The target was a bacterial YCII-related domain-containing protein.

Target sequence: MANYVLIYNDGKLPKTDAENEVIMAAWVKWFGDIGAALIDAGNPFGKSTAVATDGTVQAGAPSGLTGYTILSADSLDAATAWAKNCPHLSSGGIVEVYETLQVM

Starting minibinder sequence: ETARENVTRILEILARVVSKAKGPDSDAAKAVRRAAEGVRKSRTDGEALEAVRALLEDDAVDQMYKSAFSFFAHPYLMELMS

Modelled complex:
Amino acid sequence: MANYVLIYNDGKLPKTDAENEVIMAAWVKWFGDIGAALIDAGNPFGKSTAVATDGTVQAGAPSGLTGYTILSADSLDAATAWAKNCPHLSSGGIVEVYETLQVM
Amino acid sequence: ETARENVTRILEILARVVSKAKGPDSDAAKAVRRAAEGVRKSRTDGEALEAVRALLEDDAVDQMYKSAFSFFAHPYLMELMS
Repeated sequence: MANYVLIYNDGKLPKTDAENEVIMAAWVKWFGDIGAALIDAGNPFGKSTAVATDGTVQAGAPSGLTGYTILSADSLDAATAWAKNCPHLSSGGIVEVYETLQVM
Repeated sequence: ETARENVTRILEILARVVSKAKGPDSDAAKAVRRAAEGVRKSRTDGEALEAVRALLEDDAVDQMYKSAFSFFAHPYLMELMS
């Protein structure tokens, strides 16, 4: 069992109030279905910077990531199965799934 | 439509979702409706952000509702903070 970070990119807001309500309800249901395995429901990212080896600071991280969620799962396949149902996908977004390693 | 108007609309949607889940008279539903009213009546982006912050800090609202709102409202919140 390990913790997996779901990283969000892209995505667009729906245009209608009815569509917005359905997607909001889908986020709440998805979090609820994960239940106790949900370590951190997450947040969108705000402002960002990138720091280079020479200490140079760039405004805005070049990756363009928009948020995260952290969940526990028995395998990468199991974490990916959760990600396939993430409402971010229905908003046209991309969900990347990363295993965190406990190396110490 | 302004960022404040969009945030108000999203909070009104969340209030309906929370009301179905927790009951319309629950502390959580009341907290979300107060936030929607606060943003709707705000005269500045700063006042709107204060109303949103108060909601996000309110323990009566489970974290999963706060996260769902935040993911949904993200581009408008960025605009308010700019």

All structures and outcomes here were computed predictions, and none was tested at the bench.

The first trial was V17P, in the binder's first helix, where valine rested against the target's M24, A25 and V28. In this binder, V17P was predicted to reduce binding. Proline reached only V28, and because it lacks a backbone NH, it probably strained the helix too. The starting design remained the parent.

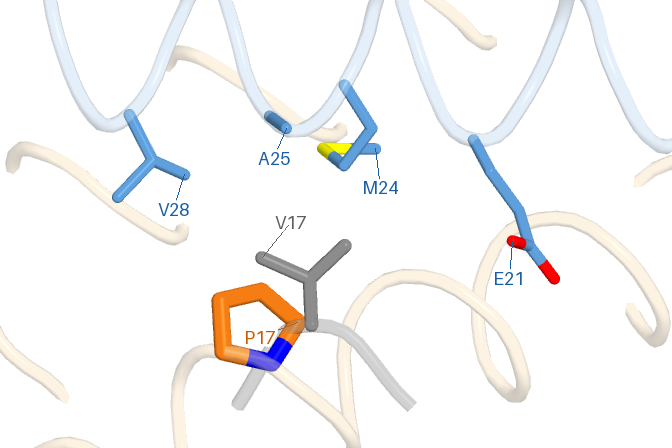
V17P beside target E21, M24, A25 and V28, with the old side chain in gray, the new one in orange and target residues in blue. Here and below, any dashes link polar atoms that lie close in one sampled model; the description keeps to bonds found in a majority of the models.

Next came F71L in the binder's fourth helix, where phenylalanine touched target Y8, W27, F31, G42, N43 and P44. The F71L variant gained a great deal of predicted affinity and became the parent. Leucine met target Y8, W27, N43 and G67, while binder A68 newly reached target W27 and F31. The smaller side chain may have let the helix settle closer to those aromatic rings.

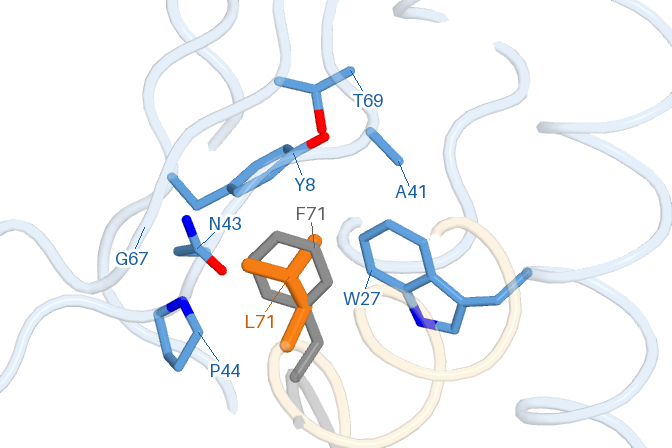
F71L among target Y8, W27, A41, N43, P44, G67 and T69.

A68I enlarged that same fourth-helix alanine beside target W27 and F31. After A68I, the binder was expected to bind tighter, and the mutation was carried forward. Isoleucine added target M24 and V28, and the first helix picked up contacts with target D17, M24 and A25, although binder S67 lost target F31 and binder L71 lost target Y8 and G67. The benefit may have come from how the two helices sat together, rather than from bulk alone.

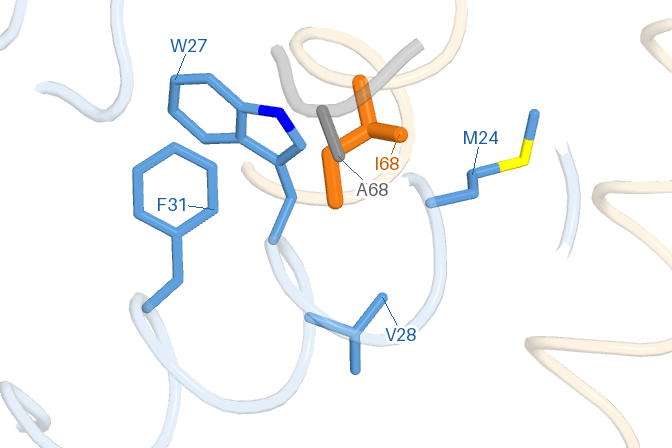
A68I with target M24, W27, V28 and F31.

P75W replaced a fourth-helix proline that only grazed target L13. The prediction was that P75W weakened binding, so the parent stayed. Tryptophan made no more of L13 than proline had. The contacts did not explain the loss, though proline may have supported the local backbone shape.

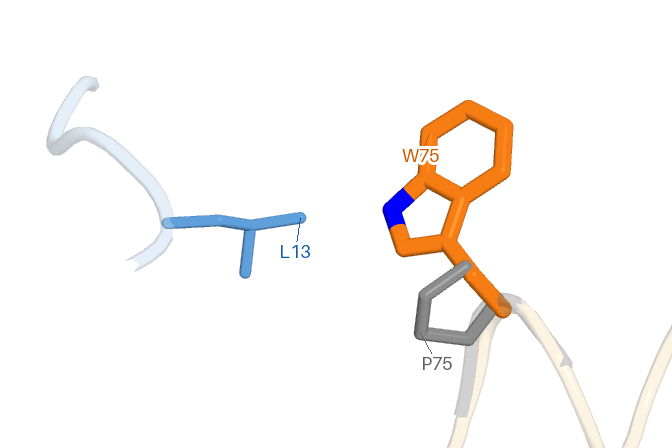
P75W near target L13.

S70L changed a fourth-helix serine lying against P44 in a target loop. In this binder, S70L did not appreciably alter predicted binding and was not kept. Leucine also touched only P44, while binder F72 lost target W27. The extra hydrophobic surface apparently found little to cover.

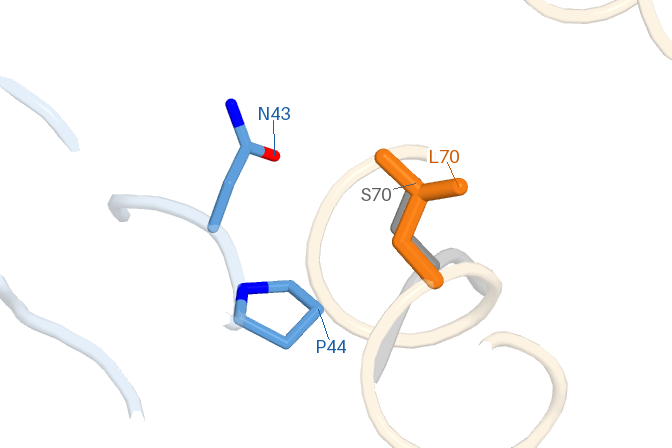
S70L beside target N43 and P44.

The next trial paired L71I and M78Y in the fourth helix, where leucine leaned on target W27 and methionine brushed target K47. The double variant roughly kept its modelled affinity, and the parent stood. Isoleucine held on to W27, and tyrosine lay more fully against K47, with no evident net benefit.

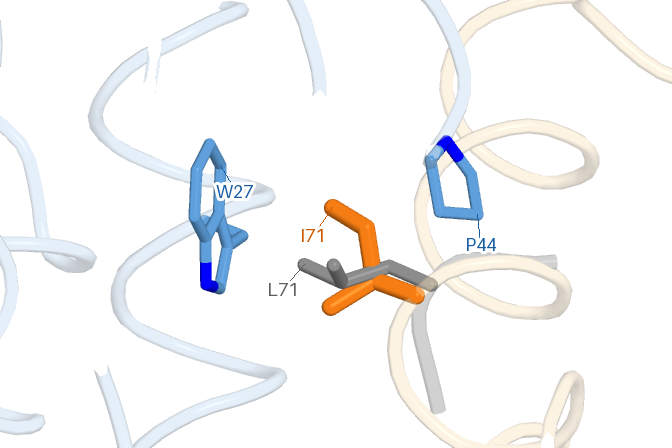
L71I with target W27 and P44.

I13N and I68W were then tried together. Binder I13, in the first helix, touched target D17, N20, E21 and M24, while binder I68 covered target M24, W27, V28 and F31. After both mutations, the binder was expected to bind far more loosely, and they were dropped. Its placement on the target was too uncertain to read new contacts. Lost hydrophobic packing at 13, crowding at 68, or both could have been responsible.

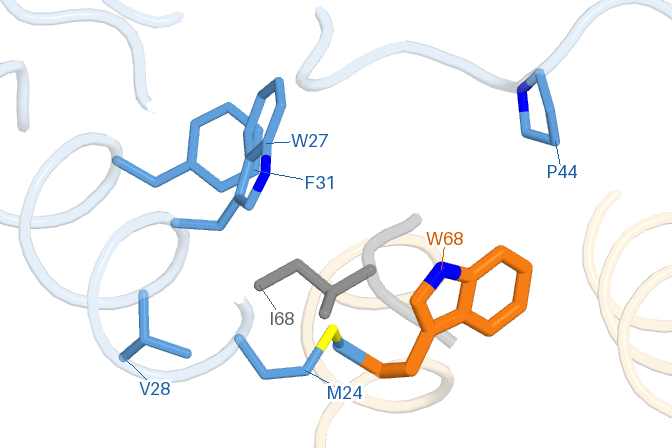
I68W with target M24, W27, V28, F31 and P44.

Another trial combined E1R and V17L. The binder's N-terminal glutamate had no steady partner on the target, and its V17 sat against target M24, A25 and V28. The computed verdict was that the pair strengthened binding, making this the new parent. R1 formed a salt bridge with target D17, and leucine kept valine's partners. Meanwhile, binder K20 lost its salt bridge to target E21, and binder F72 lost target N20. The new charge pair and leucine's greater helix propensity were both plausible contributors, but neither mutation was tested alone.

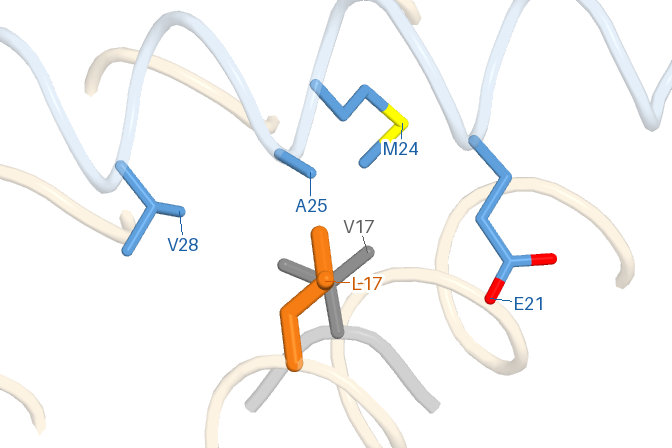
V17L beside target E21, M24, A25 and V28.

L17Y came with S67T. Binder L17 covered target M24, A25 and V28, while S67, in the fourth helix, touched target A41 and hydrogen-bonded to the backbone of target G42. In this binder, the pair sharply reduced predicted binding and was discarded. Both residues kept their partners, tyrosine added hydrogen bonds to the side chain and backbone of target E21, and threonine added packing against target F31 and G42. However, binder I10 lost target M24, and binder I13 lost target D17 and N20. Tyrosine may have pushed the first helix out of place, though threonine could have shared the blame.

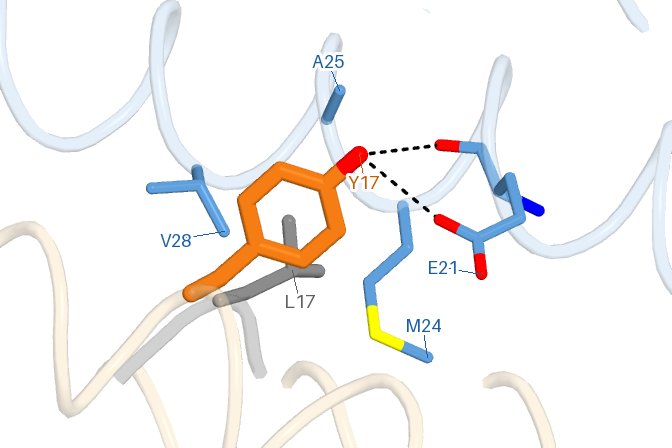
L17Y with target E21, M24, A25 and V28.

R9S shortened a first-helix arginine that lay against target D17. The R9S variant kept about the same predicted affinity and was not adopted. Serine hydrogen-bonded to D17, perhaps trading one modest interaction for another.

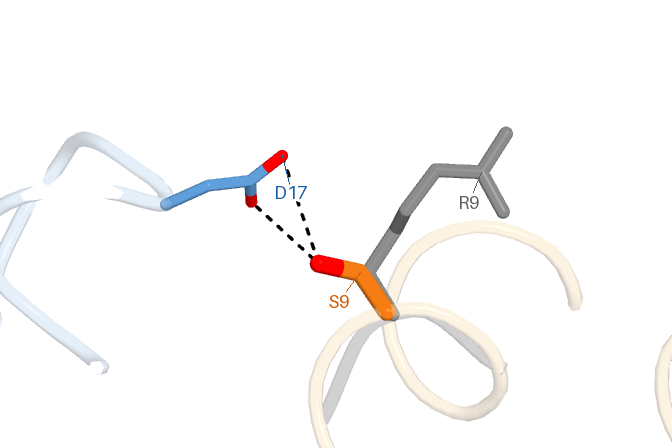
R9S next to target D17.

R16H replaced the first-helix arginine that formed a salt bridge with target E21. After R16H, the binder was expected to bind much as before, so the parent was unchanged. Histidine only skimmed E21, and binder I13 lost target N20. The bridge probably contributed little, as is common when water competes for the charges.

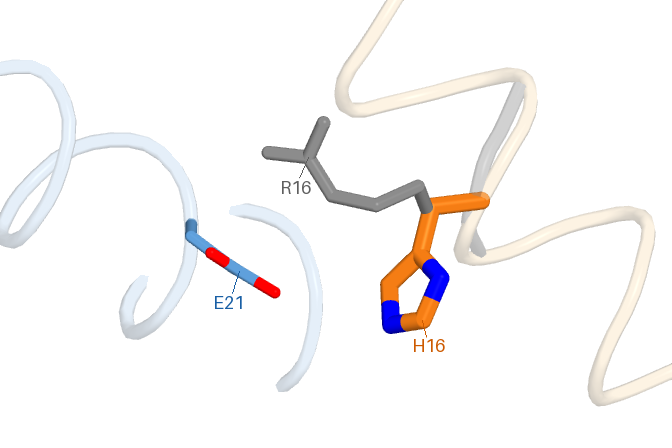
R16H next to target E21.

I68S put a small polar residue where isoleucine spanned target M24, W27, V28 and F31. The prediction was that I68S left binding essentially unchanged, and the parent kept isoleucine. Serine retained W27 and F31, binder S67 regained target F31, and binder L71 regained target Y8 and G67, while binder I13 lost target D17. The neighbours seemed to compensate, suggesting that this patch could be packed in more than one way.

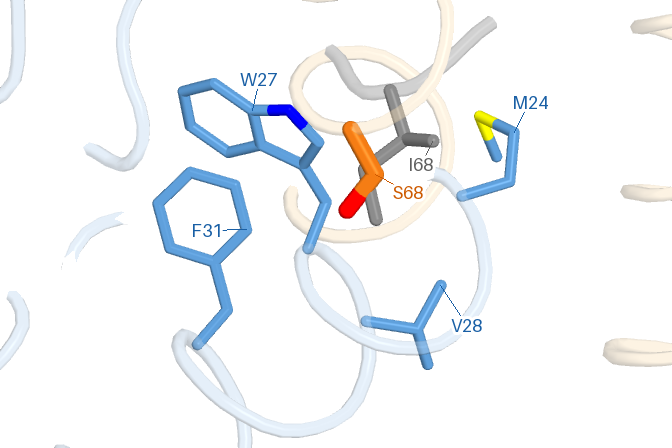
I68S among target M24, W27, V28 and F31.

R9S returned alongside A54K. The arginine touched target D17, whereas A54, in the binder's third helix, made no lasting target contact. In this binder, the pair made no clear difference to modelled binding and was left out. Serine again hydrogen-bonded to D17, and lysine found no steady partner, presumably because it lay outside the interface.

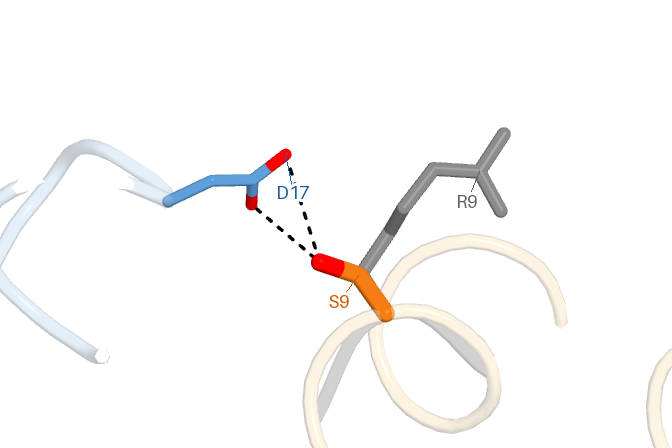
R9S and target D17 in the double variant.

L14M changed a first-helix leucine resting on target M24. The L14M variant held roughly the same computed affinity and did not replace the parent. Methionine also met M24, so a flexible hydrophobic side chain of similar size seemed to serve equally well.

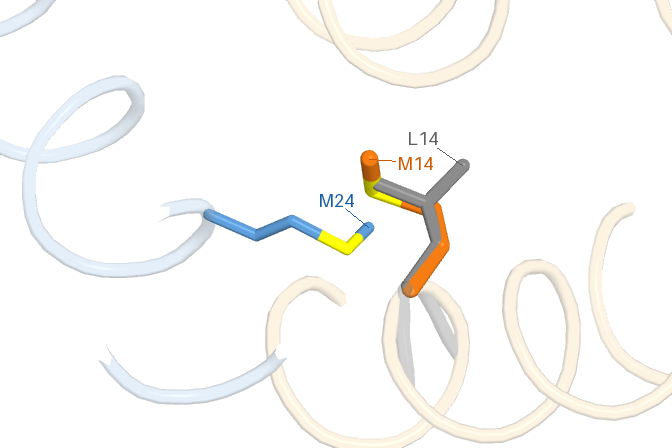
L14M beside target M24.

R9W and L17I both altered the first helix, where arginine touched target D17 and leucine touched target M24, A25 and V28. After these mutations, the binder was predicted to bind much more loosely, and neither was kept. Tryptophan reached target D17 and N20, and isoleucine retained leucine's partners. Binder I13, however, lost those same D17 and N20 contacts, and binder F72 lost target P14. Tryptophan may have displaced I13, or the beta-branched isoleucine may have fitted poorly.

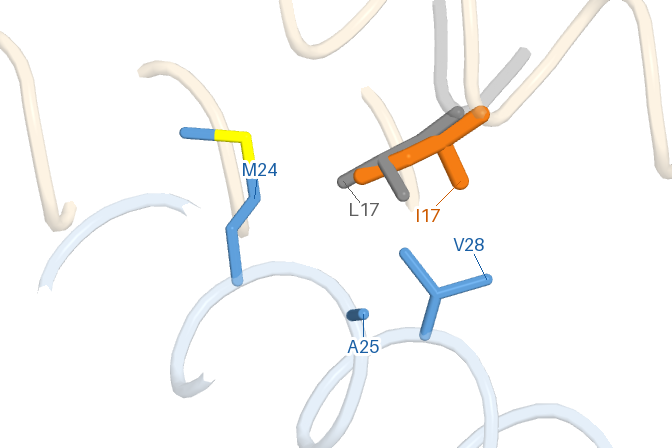
L17I with target M24, A25 and V28.

M64V shortened a fourth-helix methionine that lay across target V28 and F31. The computed result was that M64V left binding about the same, and the parent stayed. Valine touched only F31, suggesting that reaching V28 from here was dispensable.

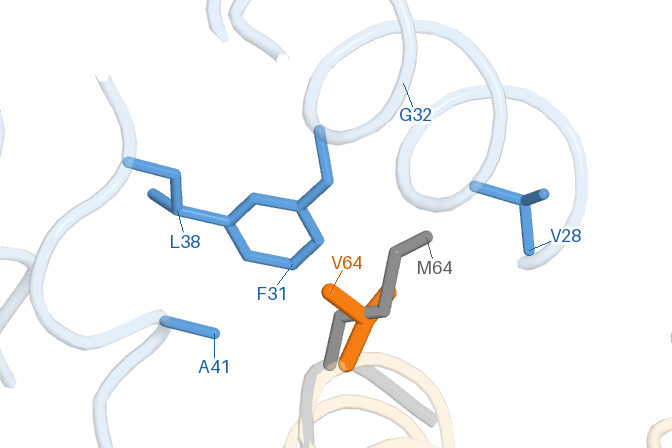
M64V near target V28, F31, G32, L38 and A41.

F72G removed a fourth-helix ring nestled among target P14, I23, M24 and W27. In this binder, F72G reduced predicted binding and was rejected. Glycine made no stable target contact, and binder R9 and I13 both lost target D17. The mutation probably left a hydrophobic patch uncovered and may also have loosened the helix.

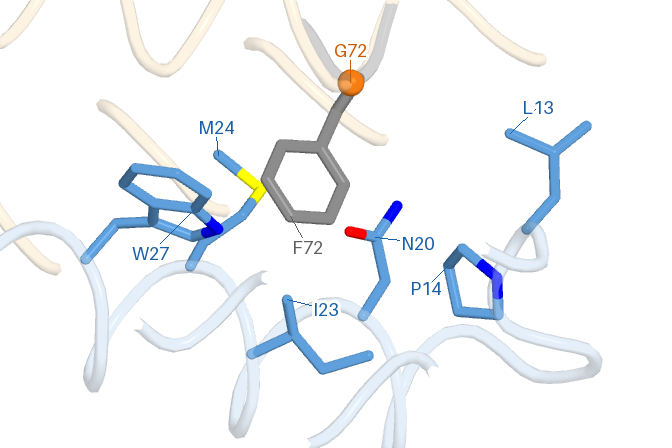
F72G with target L13, P14, N20, I23, M24 and W27.

The best design overall carried E1R, V17L, A68I and F71L. It was predicted to bind far better than the start, with a confidently modelled interface.

Final sequence: RTARENVTRILEILARLVSKAKGPDSDAAKAVRRAAEGVRKSRTDGEALEAVRALLEDDAVDQMYKSIFSLFAHPYLMELMS

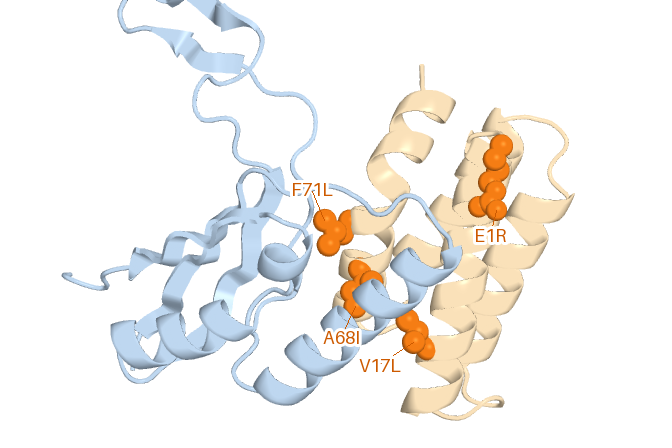
The final complex, with the target in pale blue, the binder in pale orange and the side chains that differ from the start as orange spheres.

Taken together, the predictions favored a binder whose first and fourth helices laid hydrophobic side chains over target M24, W27, V28 and F31. In the first helix, that meant isoleucine at 10 and 13, leucine or methionine at 14, and leucine at 17. In the fourth, the clearest preferences were for leucine over phenylalanine at 71, with isoleucine apparently tolerated, and for keeping F72. Position 68 did better with isoleucine than alanine but also accepted serine, and 64 took methionine or valine. Around this core, binder S67 hydrogen-bonded to the backbone of target G42, and arginines faced the target's acidic D17 and E21, although R9 and R16 were individually replaceable.

The predictions argued against proline at binder position 17, glycine at 72 and tryptophan at 75. They went most strongly against I13N with I68W, L17Y with S67T, and R9W with L17I. Each of those pairs put a large aromatic residue into the interface, though none isolated it as the cause. New contacts at a mutated site did not ensure better predicted binding, particularly when binder I13 lost its packing at the same time.